Q: The target is the phosphotransferase system enzyme IIB component from Bacillaceae. What are the two starting sequences, and where do the verdicts come from?

A: The structures are computed, and so is every verdict on whether a mutation strengthens, weakens or preserves binding; nothing here is measured.

Target sequence: MKTIIVACSGALATSMVVASKVDRLLKDHKITATIVECRLTEIEEKRDQVDLIITTTNVYRSYGVPTLHGLPFLSGAGVSRVSDEILSYLT

Starting binder sequence: SIFDSPRFAAALVSKADTVVRAAFAMLQNGERDRRLRRRLIRILRRLIRLFRRALREVDDPEIRASYEESYANSRYLLRELENN

The predicted pose of the binder on its target:
């Protein structure tokens, strides 16, 4: 079973909205995964069993785990591309 | 700037979180209360204007990131409420 972090800087409702959209994507494709919401500052302590990180803001460092930007789920631009990337890491 | 105050930023972001959660719940549940919808739209528009000003004035990068997240999410929810 795969685990996904959705992480925000401080606007907790943002990670909630993005996580909901990711959950919808996974359900539509019949993929079972655990989605964990946290703050960016919490990623280091949680990343040990994490297969994918989705952030709600831009980050320019590496966590040693595939990391994607979730902004397309809010802006509407590039949703198809980010969705394909998410699916590629989970299948 | 007041927008660099951690206490002020926490309060502003928390208020935006509350409004966003209400708007998202309305959309998820198919809520049809037109007065609540109009109120949420008005509040979101005011928050968006305030975040736009906050983003011009803030220097602290961590606080800026929170404002950017809240701004983007507020605009998303406003578009969704206006389209329904």
């Amino acid at each position: 079973m795969k685990t996904i972090i959705v992480a925000c800087s401080g606007a907790l409702a943002t990670s909630m909205v993005v996580a909901s959209k990711v959950d919808r994507l996974l359900k539509d494709h019949k993929i079972t995964a655990t989605i964990v919401e946290c703050r960016l500052t919490e990623i280091e302590e949680k990343r040990d069993q994490v297969d994918l990180i989705i952030t709600t803001t831009n980050v320019y460092r590496s966590y040693g785990v595939p990391t994607l930007h979730g902004l397309p789920f809010l802006s509407g631009a590039g949703v198809s591309r980010v969705s394909d990337e998410i699916l590629s890491y989970l299948t | 700037s007041i927008f660099d105050s951690p206490r002020f930023a926490a309060a502003l972001v928390s208020k935006a979180d509350t409004v966003v959660r209400a708007a998202f719940a309305m959309l998820q549940n198919g809520e049809r209360d037109r007065r609540l919808r109009r109120r949420l739209i008005r509040i979101l528009r005011r928050l968006i204007r305030l975040f736009r000003r906050a983003l011009r004035e803030v220097d602290d990068p961590e606080i800026r990131a929170s404002y950017e997240e809240s701004y983007a999410n507020s605009r998303y929810l406003l578009r969704e409420l206006e389209n329904n």

Q: Trial 1 is Y76S/R79W, both in the binder's helix 3. What do the old residues do?

A: Tyr76 packs on the target's Val17, Lys21 and Leu74 and hydrogen-bonds to Lys21. Arg79's side chain hydrogen-bonds to the backbone of Leu74. The double mutant scores far below the incumbent, here the starting design, which stays. The model finds no reliable placement for it, so there are no new contacts to read. Serine is probably too small to replace tyrosine's packing, though the tryptophan may share the blame.

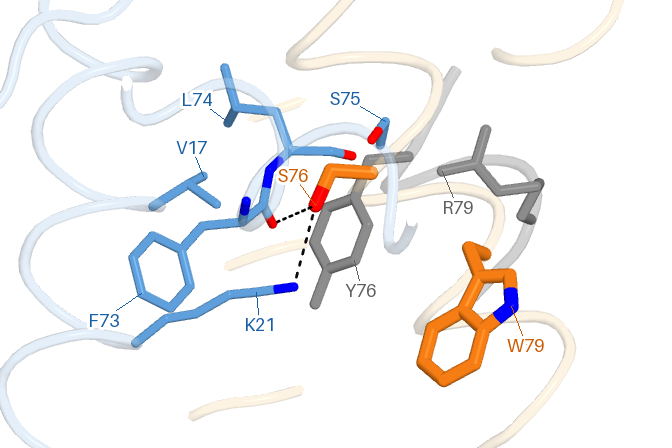
Y76S/R79W near the target's Val17, Lys21 and Leu74, with old side chains gray, new ones orange and target residues blue. The close-ups each come from a single predicted structure, whose polar contacts are dashed; the text counts only contacts that most of the models share.

Q: Trial 2 turns to helix 1 with V20Q/F24M. What is at stake?

A: Val20 packs on the target's Ala13, while Phe24 covers Met16, Val17 and Ser20. Predicted affinity is far lower, and the incumbent is kept. Again the modelled complex is too uncertain to give contacts. One plausible reason is that polar glutamine suits the spot beside Ala13 less well than greasy valine, but the pair is not separated.

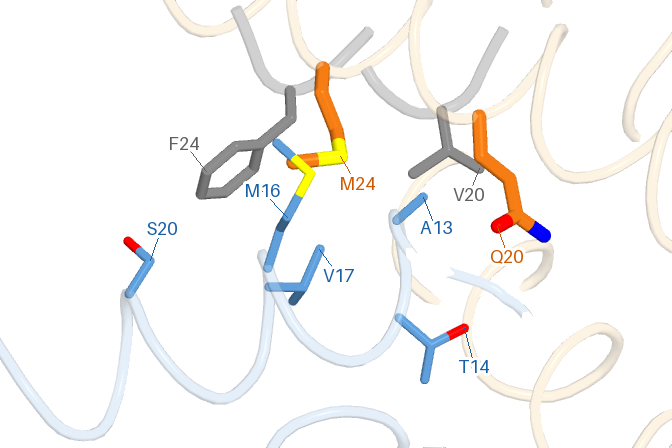
V20Q/F24M beside the target's Ala13, Met16, Val17 and Ser20.

Q: Trial 3 is V13M/E62L, one mutation in helix 1 and one in helix 3. What did those positions contribute?

A: Val13 packs on the target's Ala11. Glu62 hydrogen-bonds to Ser9 through its own backbone, not its side chain. The variant scores far below the incumbent, which remains in place. No dependable pose emerges, and the old contacts do not show which mutation does the harm.

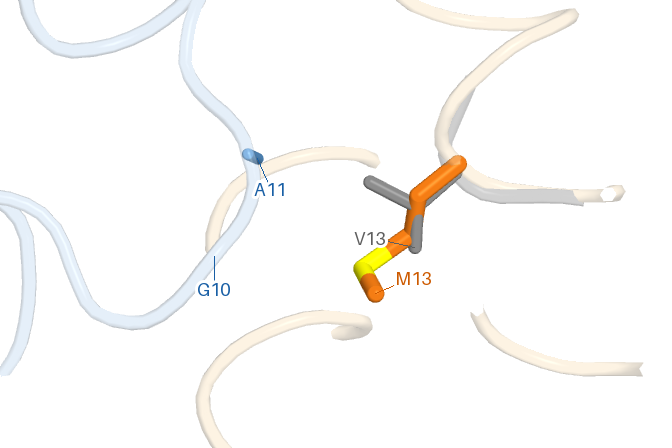
V13M, laid onto the earlier design's pose, near the target's Gly10 and Ala11.

Q: Trial 4 is V20M/N73G. What do valine and asparagine do beforehand?

A: Val20 packs on the target's Ala13. Asn73, in helix 3, hydrogen-bonds to the backbone of Ala13 and packs on Thr14, Val17 and Leu74. Predicted affinity is higher, so this pair is carried forward as the new incumbent. Met20 still packs on Ala13, whereas Gly73 only grazes Thr14 and Leu74. Elsewhere, Ala65's backbone gains a hydrogen bond to Thr57, and Glu69 gains one to Ser9. Methionine's larger nonpolar side chain may help, but nothing isolates it from the glycine.

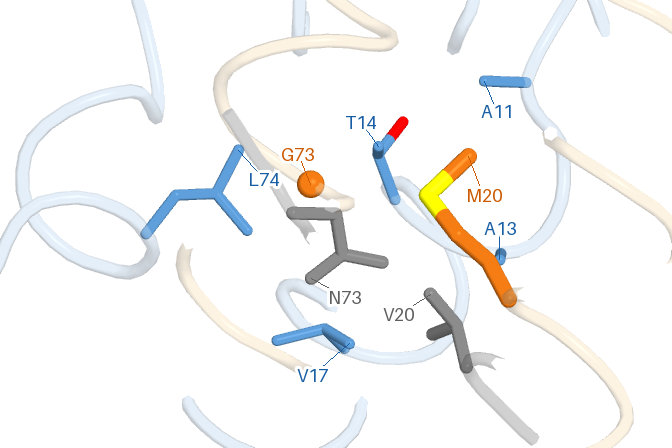
V20M/N73G near the target's Ala13, Thr14, Val17 and Leu74.

Q: Trial 5 builds on that design with D17I/F24W. What do Asp17 and Phe24 touch?

A: Asp17 packs on the target's Ala11 and Leu12, and its side chain hydrogen-bonds to the backbone of Leu12 and Ala13. Phe24 packs on Met16 and Val17. The double mutant scores far below the incumbent and is dropped. Ile17 keeps only Ala11, and Trp24 trades Met16 for Ser20. A likely factor is that isoleucine has no polar group to replace aspartate's hydrogen bonds.

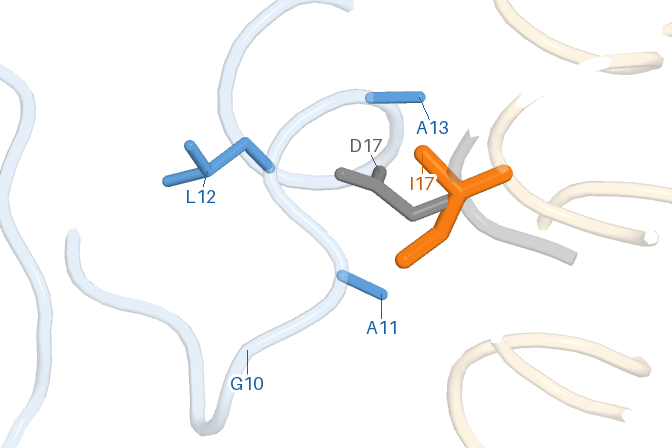
D17I near the target's Ala11, Leu12 and Ala13.

Q: Trial 6 is Q28K/A72V. Does either position touch the target?

A: Gln28, in helix 1, has no steady contact; Ala72, in helix 3, packs on Leu74. Predicted affinity is lower, and the incumbent stands. Lys28 also finds no steady contact, while Val72 packs on Leu71 as well as Leu74. The contacts therefore do not explain the drop: one position gains packing and the other shows no change.

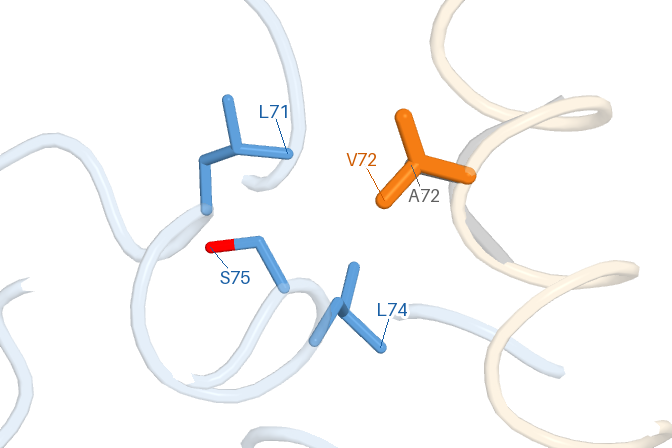
A72V near the target's Leu71 and Leu74.

Q: Trial 7 shortens one arginine and swaps another, R21A/R79K. What were they doing?

A: Arg21 packs on the target's Ala13, and Arg79 hydrogen-bonds to the backbone of Leu74. The variant falls far below the incumbent, which is retained. Ala21 scarcely reaches Ala13, Lys79 has no steady contact, and Met20 shifts from Ala13 to Thr14. Alanine is probably too short to do arginine's work at 21, although the lysine could contribute.

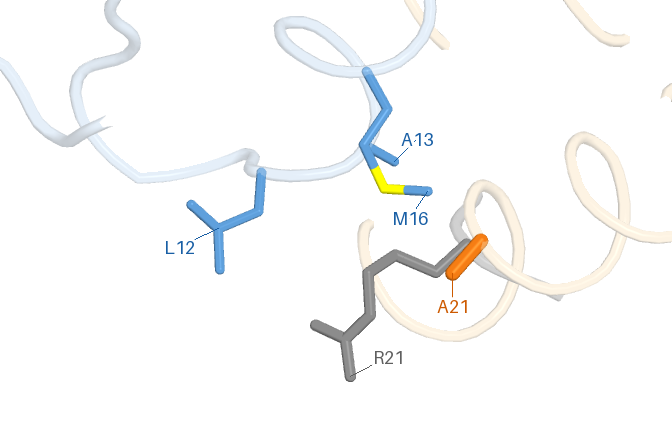
R21A near the target's Ala13 and Met16.

Q: Trial 8 is F24W/E69S. How much does Glu69 do?

A: A great deal. It packs on the target's Cys8, Ala11, Thr14, Thr56 and Thr57, and its side chain hydrogen-bonds to Ser9, Thr56 and the backbone of Ser9, Gly10 and Ala11. Phe24 packs on Met16 and Val17. The pair scores below the incumbent and is not kept. Ser69 retains a hydrogen bond to Thr56, and its backbone makes one to Thr14; Trp24 packs on Val17 and Ser20. Serine, short and uncharged, probably cannot cover glutamate's range of contacts.

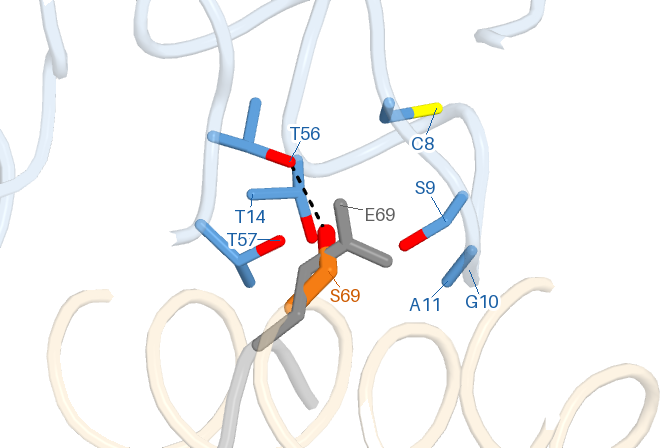
E69S near the target's Ser9, Gly10, Ala11, Thr14 and Thr56.

Q: Trial 9 is F24L/R79K. What changes hands?

A: Phe24 packs on the target's Met16 and Val17, and Arg79 hydrogen-bonds to the backbone of Leu74. Predicted affinity is about level, so the incumbent is not replaced. Leu24 keeps both of phenylalanine's contacts, Lys79 has none that are steady, and the binder's Glu68 gains a hydrogen bond to Asn58. Leucine, also nonpolar, seems an adequate stand-in here.

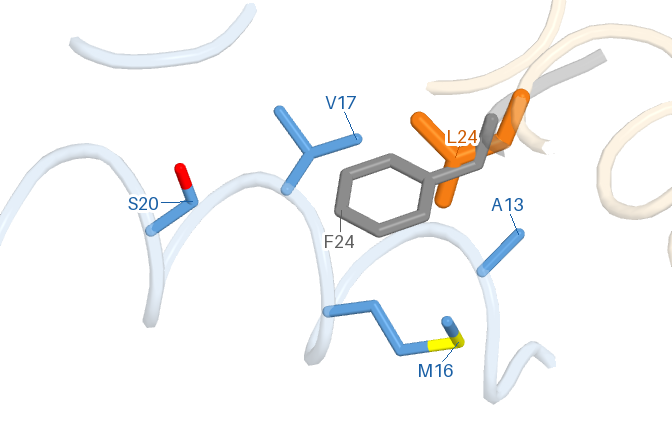
F24L near the target's Met16 and Val17.

Q: Trial 10 is A65E/E69L, which in effect moves a glutamate one turn along helix 3. What is there first?

A: Ala65's backbone hydrogen-bonds to the target's Thr57, and Glu69 holds its broad network around Ser9 to Ala11 and Thr56. The variant ranks even with the incumbent, which stays. Glu65 now hydrogen-bonds to Thr57 and Asn58 and packs on both, while Leu69 packs only on Thr14 and Thr56. The new polar contacts at 65 may offset those lost at 69.

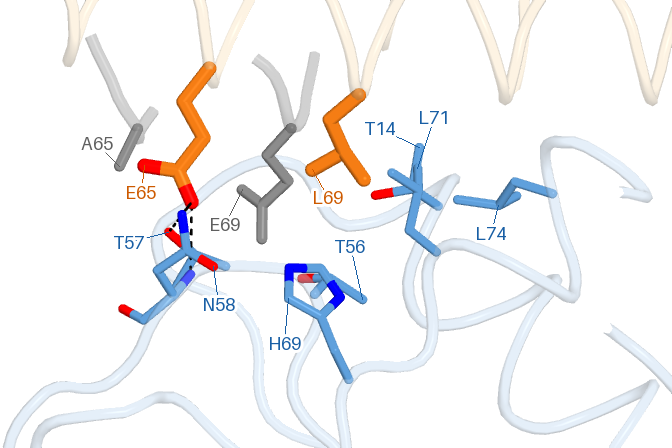
A65E/E69L near the target's Thr14, Thr56, Thr57 and Asn58.

Q: Trial 11 is D17I/E69H. Which contacts are exposed to change?

A: Both acids' hydrogen bonds: Asp17's to the backbone of the target's Leu12 and Ala13, and Glu69's to Ser9, Thr56 and the backbone of Ser9 to Ala11. Predicted affinity is far lower, leaving the incumbent in place. No trustworthy pose is predicted. Losing two acidic side chains at once is a likely cause.

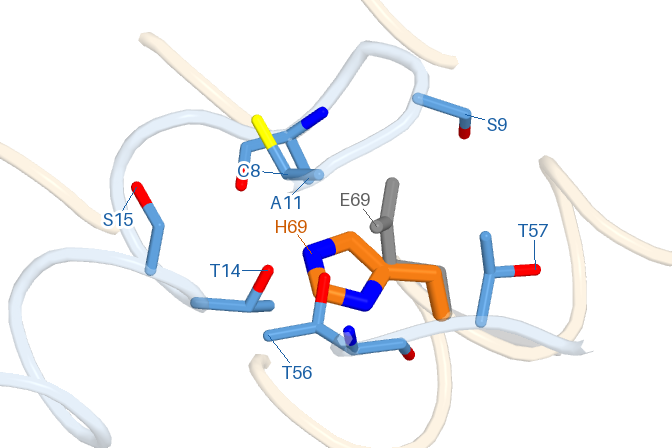
E69H, laid onto the earlier design's pose, near the target's Ser9, Ala11, Thr14 and Thr56.

Q: Trial 12 is S66A/E69Q. Glutamine is close to glutamate in size, so what differs?

A: Chiefly the charge. Ser66 only brushes the target's Ser9 and Thr57, while Glu69 holds the network already described. The pair scores far below the incumbent and is set aside. Gln69 hydrogen-bonds to Thr14 and Thr56 and packs on them, but its bonds to the Ser9 to Ala11 backbone are gone; Ala66 has no steady contact. The negative charge probably matters to that loop.

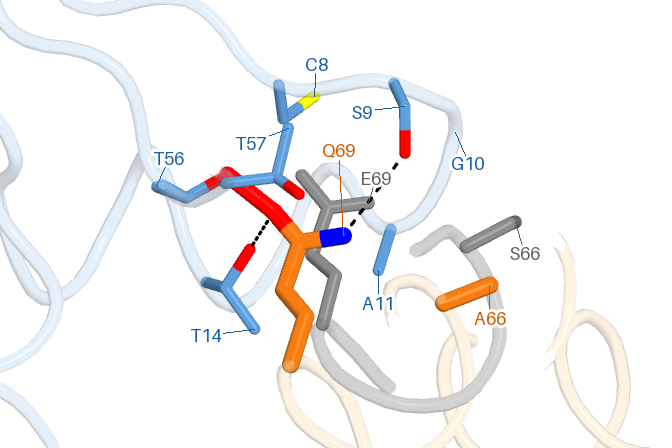
S66A/E69Q near the target's Ser9, Gly10, Ala11, Thr14 and Thr56.

Q: Trial 13 is R21N/G73A. What do these positions touch?

A: Arg21 packs on the target's Ala13, and Gly73 lightly touches Thr14 and Leu74. The variant lands far below the incumbent, which holds. The prediction gives no settled interface. Asparagine is shorter than arginine and uncharged, which may be the trouble, but the alanine cannot be cleared.

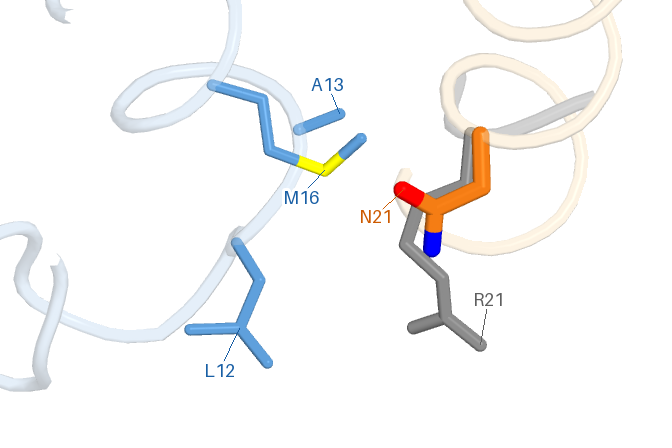
R21N near the target's Ala13 and Met16.

Q: Trial 14 is E57R/P61R, in helices 2 and 3. Do the old residues touch anything?

A: Neither Glu57 nor Pro61 has a steady contact. The double mutant scores above the incumbent and takes its place. Arg61 now packs on the target's Tyr60, Arg57 still touches nothing, and Glu68 gains a hydrogen bond to Asn58. Arginine's long side chain probably helps by reaching Tyr60, though the share due to E57R is unknown.

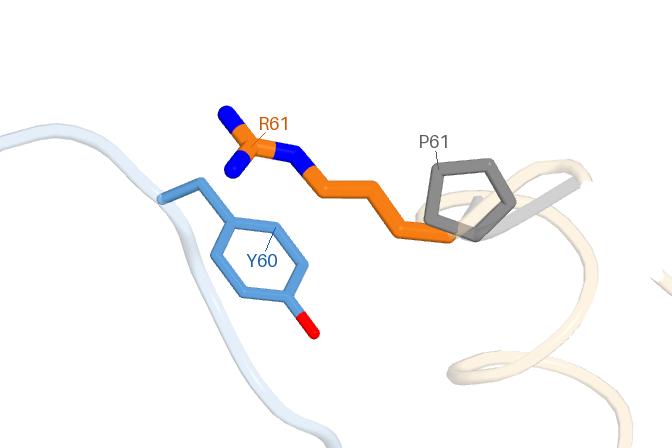
P61R near the target's Tyr60.

Q: Trial 15 is R34E/A72V, on the updated design. What is there before?

A: Arg34, in helix 2, has no steady contact, and Ala72 packs on the target's Leu74. Predicted affinity is lower, so the incumbent carries on. Glu34 touches nothing, and Val72 packs on both Leu71 and Leu74. As in trial 6, valine adds contact without a gain, and the contacts do not say why.

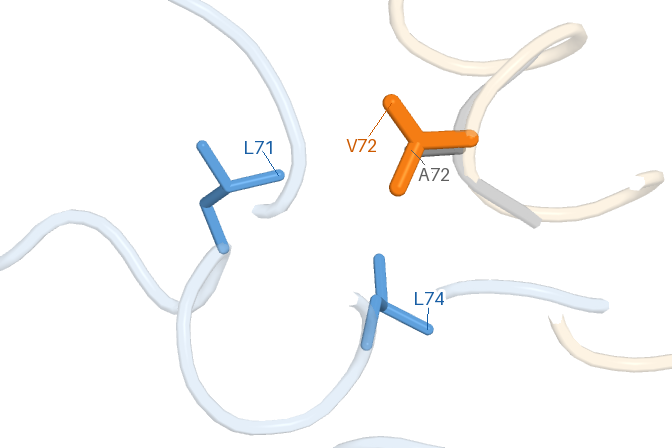
A72V near the target's Leu71 and Leu74.

Q: Trial 16 is E68L/E69R. What do the neighbouring glutamates do?

A: Glu68 hydrogen-bonds to the target's Asn58, and Glu69 still grips the Ser9 to Ala11 loop and Thr56. The variant scores far below the incumbent and is rejected. Leu68 merely skims Leu71. Arg69 hydrogen-bonds to Thr57 and the backbone of Thr56, but loses the Ser9 to Ala11 loop. Reversing the charge at 69 is a probable cause.

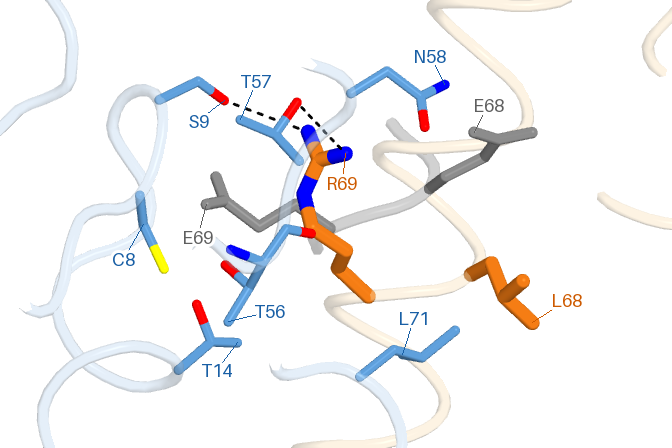
E68L/E69R near the target's Ser9, Thr56, Thr57, Asn58 and Leu71.

Q: Which design is the overall best?

A: The one from trial 14, carrying V20M/N73G and E57R/P61R. It scores far above the starting design, and its modelled interface is confident.

Final binder sequence: SIFDSPRFAAALVSKADTVMRAAFAMLQNGERDRRLRRRLIRILRRLIRLFRRALRRVDDREIRASYEESYAGSRYLLRELENN

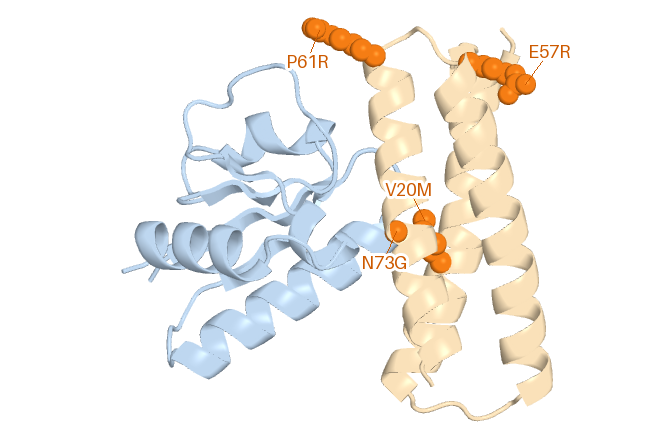
The whole final complex, with the target pale blue, the binder pale orange and the changed side chains as orange spheres.

Q: What does this target want from a binder?

A: The predictions favor an acid at 69, facing the target's Ser9 to Ala11 loop and Thr56. Serine, histidine, glutamine and arginine all come with losses there; leucine holds level only alongside A65E. Asp17 looks similarly valuable, since both trials of isoleucine fall far short, each with a second mutation.

On helix 1, the predictions favor keeping Arg21, as neither alanine nor asparagine fares well, and a nonpolar side chain at 24 over Met16 and Val17. Leucine passes there, while tryptophan and methionine appear only in losing pairs. Methionine at 20 and glycine at 73 succeed together, so their separate worth is open.

On helix 3, Tyr76 is best left alone on present evidence, and alanine is favored over valine at 72. Arg79 seems less critical, since lysine is tolerated beside F24L. At the edge, arginine at 61 to meet Tyr60 is favored, with the caveat that it arrived with E57R. Above all, avoid giving up the acids that hold the loop, and do not assume that more contact means a better prediction.